Mutating a nanobody against ribosomal protein L22

The target was 50S ribosomal protein L22 from Candidatus Phycorickettsia trachydisci: MTMDQELVRASSRMIKTTTRKLGLMATTIRGMKVAEAEKFLSFSPRQNLALQVKKCLSSAIANAQNNFGLDIDTLFVQTVSVGKGAAFKRFVARGRGKAASITRNFSNLYITLGKKE

The starting nanobody, numbered sequentially along its chain, was: QVQLQESGGGLVQAGDSLRLSCAASGRNFRLPAMGWFRQAPGKEREFVAGIMYELDSAHYADFVKGRFTISRDNVKNTVYLQMNSLKPEDTAVYYCAAVVRDLSGRRGGASFYWGQGTQVTVSS

Predicted structure:
């Protein structure tokens, strides 16, 4: 099943961040070998977010190794997609009886791995 | 293609300071990130410090504990690592690392480049 072996994917949903923040980090890894992508994630000052991206990447790597027997050294990040998830508005009380609106954003991450032979 | 040139390593005593430099050179490229890893004998290469250009902020490994400072000269495409209060356990080969986006290519992805490494040795 050669064509199926070239498309290994994983997703992570409901990551607490905006698509802009996730996209700046996640799309940079497109085209990298998986080991290099993991090292790049060490650079981020947003280590909680980097951990979410790393978990998604690790899930895809594990799927490639366990389900298709692929060698990690041949794997690269073929696609990265960031999608808008939920957004919630919350109101926070301020002094003098006023309230402010706060938006909580969630995003979804989708990774596919390819194999170079 | 991009080349990384490290400098500033050497032999020092515990408590001393060193400043490492790494300059990136080449044509038609951007540097979303630069930083430093290190590898002690018998250990895997580990992250030390990095700076992401678009976020204009630095990140440090926990073992740094405020002793090292990373900085960047955007005009020279150079990253520096100021290492203060050096300890014998900081002895390692220090590798410059850069994430490079090639502007002459078709796809917008990036590649990870390593320098050749510079030895830092801290005697007790």
């Amino acid at each position: 099943m050669t064509m199926d072996q070239e498309l290994v994917r994983a997703s992570s949903r409901m990551i607490k961040t905006t698509t802009r923040k996730l996209g700046l980090m996640a799309t940079t890894i497109r085209g990298m070998k998986v080991a290099e992508a993991e090292k790049f994630l060490s650079f981020s000052p947003r280590q909680n977010l980097a951990l979410q991206v790393k978990k998604c990447l690790s899930s895809a790597i594990a799927n490639a190794q366990n389900n298709f027997g692929l060698d990690i050294d041949t794997l690269f990040v073929q696609t990265v997609s960031v999608g808008k998830g939920a957004a919630f508005k919350r109101f926070v009380a301020r002094g003098r009886g006023k309230a402010a609106s706060i938006t909580r954003n969630f995003s979804n991450l989708y990774i596919t791995l390819g194999k170079k032979e | 293609q991009v080349q990384l040139q490290e400098s500033g390593g050497g032999l020092v005593q515990a408590g001393d300071s060193l400043r490492l430099s790494c300059a990136a050179s080449g044509r038609n490229f951007r540097l979303p990130a630069m930083g430093w890893f290190r590898q002690a004998p018998g250990k895997e290469r580990e992250f030390v410090a990095g700076i992401m250009y678009e976020l204009d902020s630095a990140h440090y490994a926990d073992f740094v504990k405020g002793r090292f400072t990373i900085s960047r000269d955007n005009v020279k495409n150079t990253v520096y690592l100021q290492m203060n209060s050096l300890k014998p356990e900081d002895t390692a080969v220090y590798y410059c690392a850069a994430v490079v986006r090639d502007l002459s290519g078709r796809r917008g992805g990036a590649s990870f480049y390593w320098g050749q490494g510079t030895q830092v040795t801290v005697s007790s």

All structures and effects on binding here were computed predictions, not measurements.

The first step was R107P in the binder's CDR3, where the arginine only grazed target R30. The mutation was predicted to render the binder less potent and was dropped. The proline found no lasting contact, and binder F47, M52 and L55 lost their packing on target S42, S44 and P45, respectively. Stiffening the loop may have shifted how the whole nanobody sat.

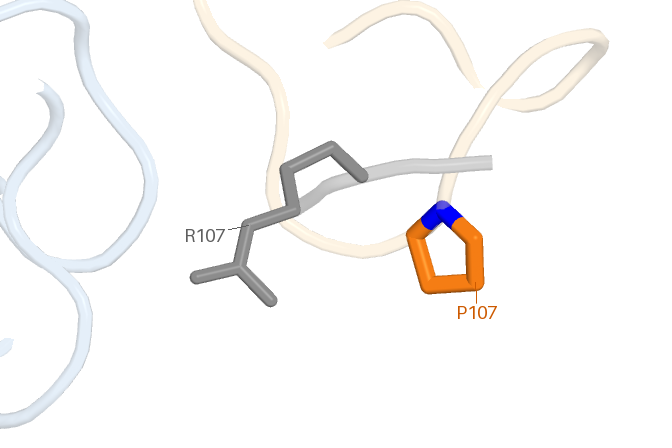
R107P, with the old binder laid onto the new pose, in the close-up colours of gray for old side chains, orange for new and blue for target residues, none near enough to draw here. Dashes in these pictures mark polar contacts in a single prediction; the discussion ignores those that don't recur across predictions.

Next came S57D+A58G in CDR2, where the serine rested on target P45 and the alanine brushed it. Binding was expected to decrease relative to the best design so far, and the pair was discarded. Both positions kept their contacts. Binder P32 and A33 gained packing on target T28 and F40, and binder H59 hydrogen-bonded to the target's S42 backbone, but binder M52 left target F43. That loss may have outweighed the gains, though neither mutation could be blamed individually.

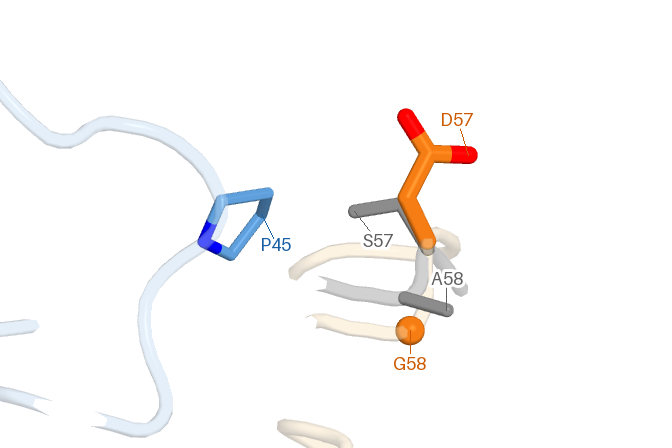
S57D+A58G beside target P45.

P32I replaced a CDR1 proline that had no persistent contact with the target. Against the best design so far, it raised predicted affinity and was carried forward. The isoleucine packed against target T28, while binder V99 lost contact with target M32. A branched hydrophobic side chain probably reached a patch of helix that the compact proline ring could not.

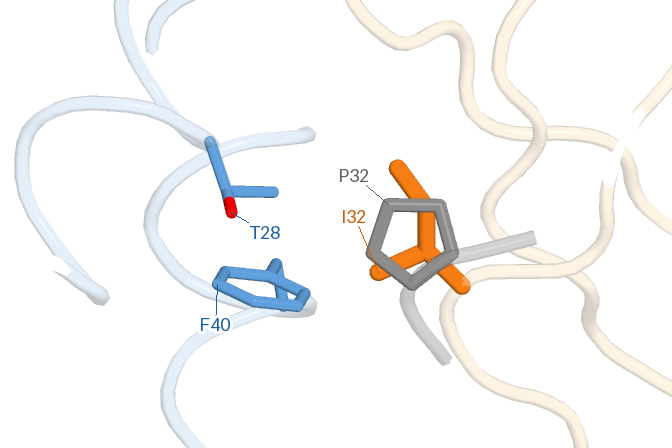
P32I with target T28 and F40.

A33F enlarged the neighbouring CDR1 alanine, which lay against target F43. With it present, the binder's modelled hold loosened sharply, and alanine stayed. No reliable pose emerged, so there were no new contacts to read. Most likely the target's ring already filled this space, leaving no room for another.

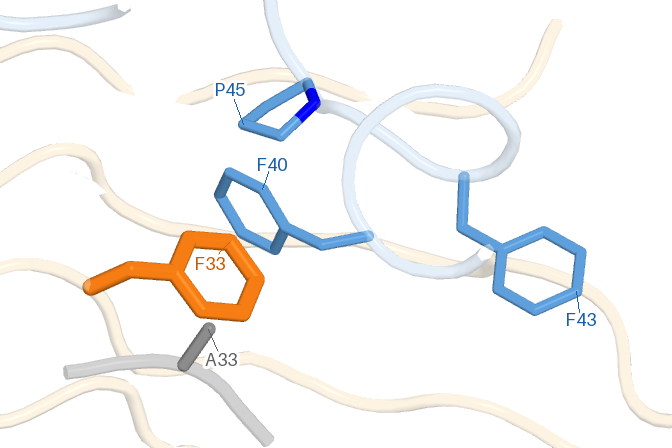
A33F with target F40, F43 and P45.

G35L+G50A added side chains to two glycines, in CDR1 and CDR2, that each lightly touched target F43. The pair was predicted to make the binder far less potent and was rejected. The complex could not be placed with confidence. The glycines plausibly left a hollow for F43, which either new side chain, or both, could have obstructed.

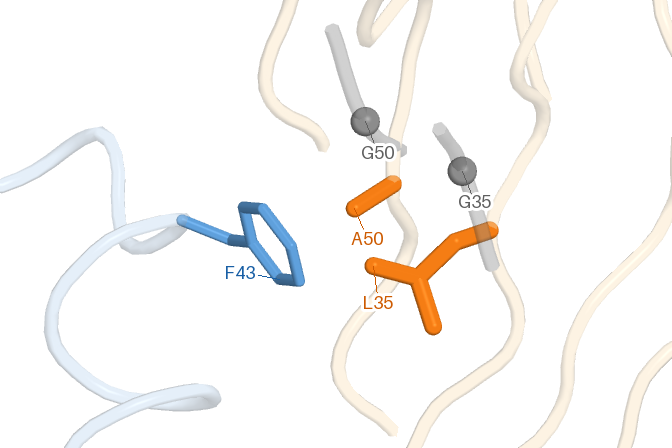
G35L+G50A around target F43.

F112N changed a CDR3 phenylalanine that lay across target E36, K39, F40 and F43. Binding was expected to fall far below that of the best design so far, so the mutation was not kept. No trustworthy pose remained. A small polar amide was presumably a poor cover for two aromatic rings and the aliphatic stems of the charged residues.

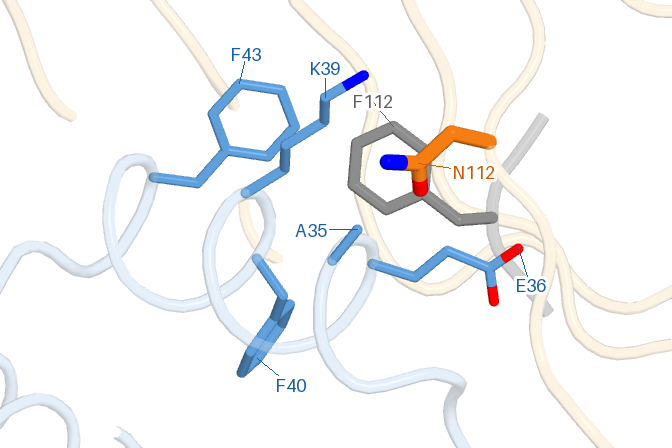
F112N with target A35, E36, K39, F40 and F43.

I51Y+F112H altered that same phenylalanine along with a CDR2 isoleucine that grazed target F43. Together they lowered predicted affinity steeply and were set aside. Again the binder had no dependable placement. Histidine may have been too polar despite its ring, or tyrosine too bulky for a position that usually faces the nanobody's core; this step could not separate the two.

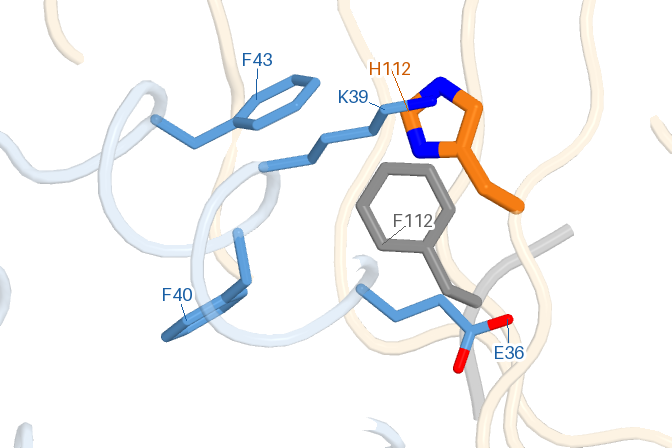
F112H with target E36, K39, F40 and F43.

M52I+Y53W lay in CDR2, where the methionine spanned target F40, F43 and P45 and the tyrosine made no regular contact. The binder's grip was predicted to loosen, and the pair was dropped. The isoleucine reached only F43, the tryptophan engaged nothing consistently, and binder L55 came off P45. The shorter, branched isoleucine probably could not follow the surface as flexible methionine had, although it was not tested alone.

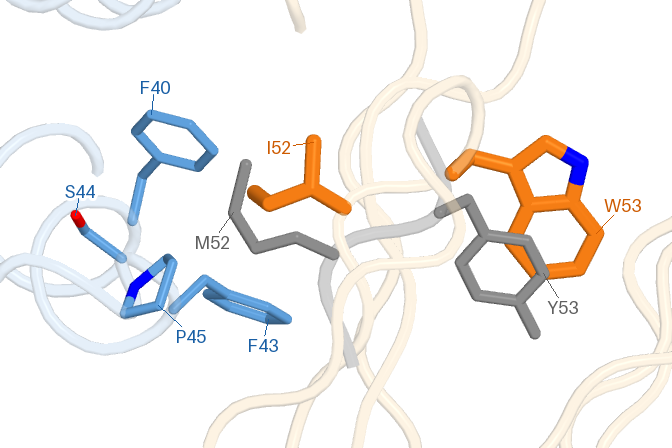
M52I+Y53W with target F40, F43, S44 and P45.

S111K+F112L returned to CDR3, replacing a serine with no stable contact and the phenylalanine on target E36, K39, F40 and F43. The pair rendered the binder more potent in the prediction and joined P32I in the best design so far. The lysine just reached E36, and the leucine packed on E36 and K39 but no longer on the two rings. Binder A33 gained target F40, and binder R101 formed a hydrogen bond to the target's T27 backbone.

Position 112 therefore did not need an aromatic ring. Given the asparagine and histidine variants, hydrophobicity seemed the likelier requirement. Lysine may have added attraction to the acidic E36, but the gain belonged to the pair.

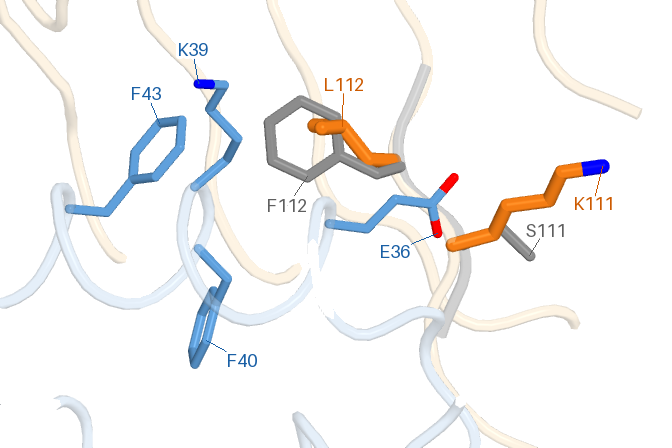
S111K+F112L with target E36, K39, F40 and F43.

R101H replaced the CDR3 arginine that now hydrogen-bonded to the backbone of target T27. Binding was expected to stay about level with the best design so far, which was retained. The histidine made no sustained contact. The bond apparently contributed little, perhaps because water could satisfy the same groups.

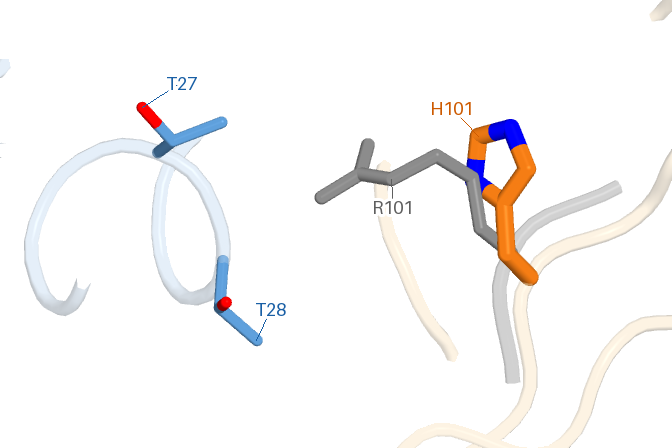
R101H near target T27 and T28.

A33V put a modestly larger side chain on the CDR1 alanine, by now packed against both target F40 and F43. Compared with the best design so far, computed affinity dropped heavily, and valine was rejected. No credible pose was found. Even two extra methyl groups seemed more than this site could accommodate.

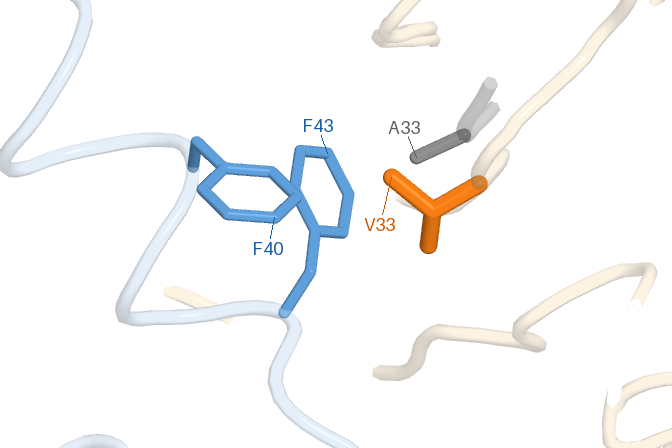
A33V with target F40 and F43.

A33R placed a long, charged side chain at the same position against target F40 and F43. The predicted hold loosened greatly, and alanine again stayed. The complex had no convincing arrangement. Burying a charge would be costly, but since aromatic, aliphatic and basic replacements all fared alike, size was the simplest shared explanation.

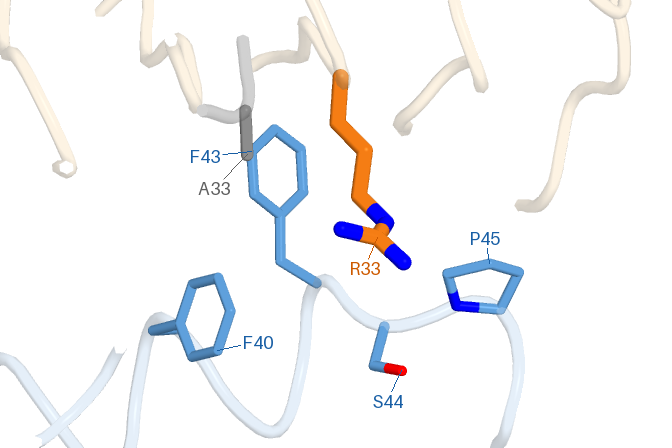
A33R with target F40, F43, S44 and P45.

A110P changed a CDR3 alanine resting on target M32. It left the binder's predicted potency about the same and was not adopted. The proline kept M32 and added target T28, and the backbone of binder L112 hydrogen-bonded to target E36, while binder R101 lost its bond to T27. The loop seemed to accept the ring by trading contacts, with no net benefit.

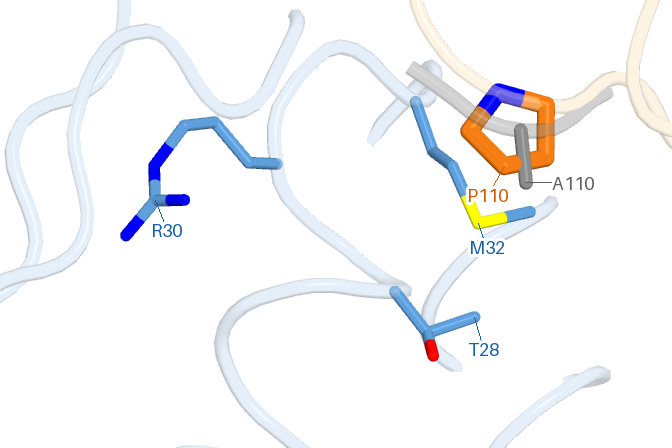
A110P with target T28, R30 and M32.

L55E+R106P combined a change to the CDR2 leucine on target L24 and P45 with one to a CDR3 arginine that had no settled contact. Binding was expected to remain close to that of the best design so far, which stood. The glutamate only skimmed target P45 and R46, and the proline stayed clear. Binder M52 lost target S44, and the R101 hydrogen bond disappeared. The leucine's packing appeared dispensable, though a charge near R46 may have compensated.

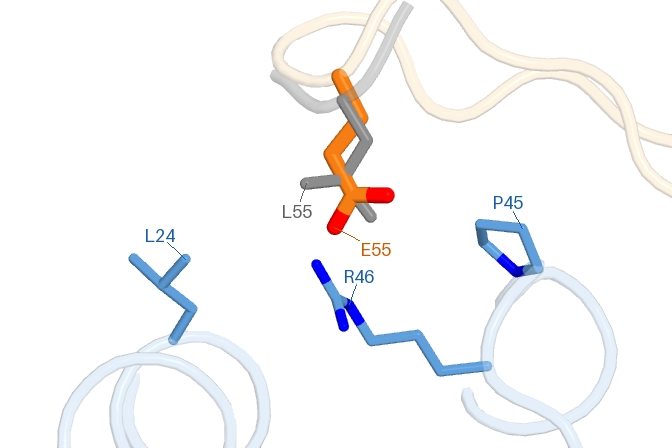
L55E with target L24, P45 and R46.

Y53W+G109P paired the CDR2 tyrosine, still without regular contact, with a CDR3 glycine that brushed target R30, G31 and M32. Predicted affinity stayed near the baseline, and neither was kept. The proline settled on G31 and the tryptophan again found no partner. Binder M52 lost target S44, binder L55 lost target P45, and the R101 bond was absent. Tolerance of tryptophan here pointed toward M52I as the cause of the earlier decline, without proving it.

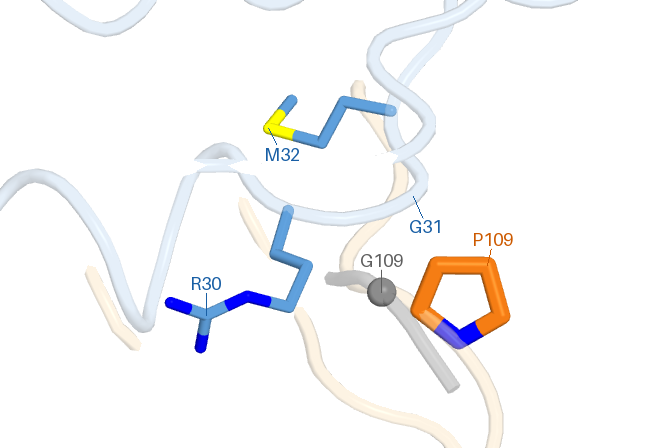
G109P with target R30, G31 and M32.

I51P changed the CDR2 isoleucine that made only glancing contact with target F43. The binder's hold was predicted to loosen drastically, and the mutation was discarded. No pose could be trusted. So slight a contact hardly explained this; more likely the isoleucine supported the strand carrying binder G50 and M52, a role that proline, and possibly the earlier tyrosine, could not fill.

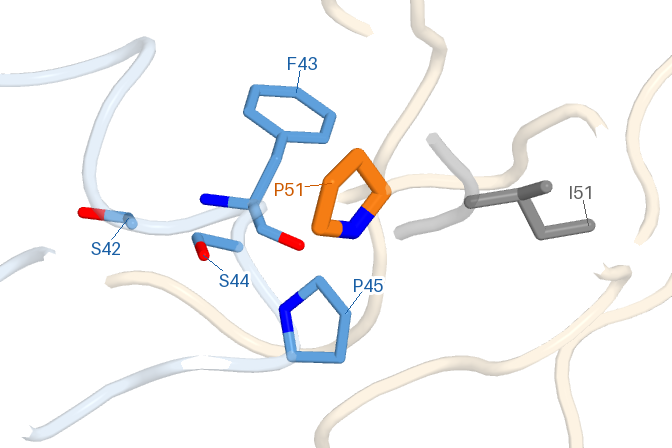
I51P, with the variant laid onto the earlier design's pose, near target S42, F43, S44 and P45.

A58T enlarged a CDR2 alanine at the fringe of target P45. It made the binder neither clearly more nor less potent in the model and was not carried forward. The threonine still only grazed P45, binder M52 and H59 lost their packing there, and the R101 bond was lost again. The position was probably too peripheral to matter much.

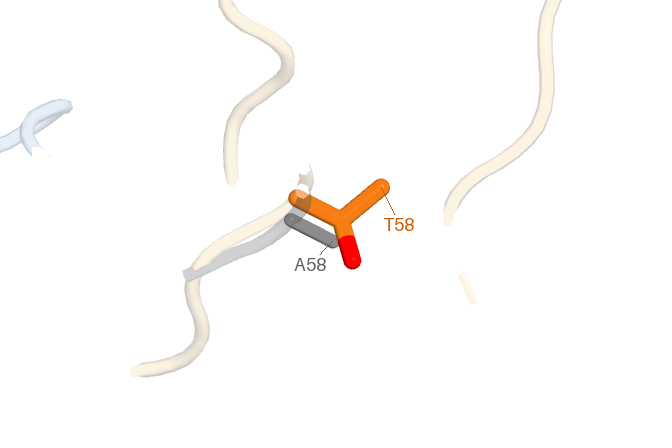
A58T, with no target residue close enough to be drawn.

The best design overall carried P32I+S111K+F112L. It was predicted to bind better than the starting nanobody, with moderate confidence in the modelled interface. Its sequence was: QVQLQESGGGLVQAGDSLRLSCAASGRNFRLIAMGWFRQAPGKEREFVAGIMYELDSAHYADFVKGRFTISRDNVKNTVYLQMNSLKPEDTAVYYCAAVVRDLSGRRGGAKLYWGQGTQVTVSS

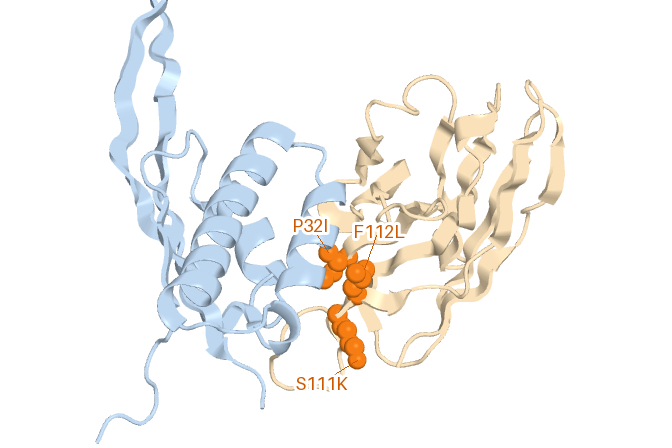
The final complex, with the target pale blue, the binder pale orange and side chains that differ from the start as orange spheres.

Taken together, the predictions favored a close, largely hydrophobic fit around the target's helical F40 and F43. Binder A33, F37, F47, M52 and H59 surrounded F43, while I32, A33, M52 and V99 covered F40. On one side, binder F37, L112 and W114 met target K39; on the other, binder M52, L55, S57 and H59 met target P45. The framework aromatics and H59 were never mutated, so their importance rested on contacts alone.

The favored binder had a hydrophobic isoleucine at 32 to reach target T28, a small alanine at 33, and a flexible methionine at 52. It kept glycines at 35 and 50, tested only together, and isoleucine at 51. Leucine at 112 paired with lysine at 111 suited target E36 and K39. The predictions argued against added bulk near F43, polar residues at 112, proline at 51 or 107, and S57D+A58G. Proline was tolerated at 106, 109 and 110, but neither extra contacts at the rim nor the hydrogen bond to target T27 brought a clear predicted gain.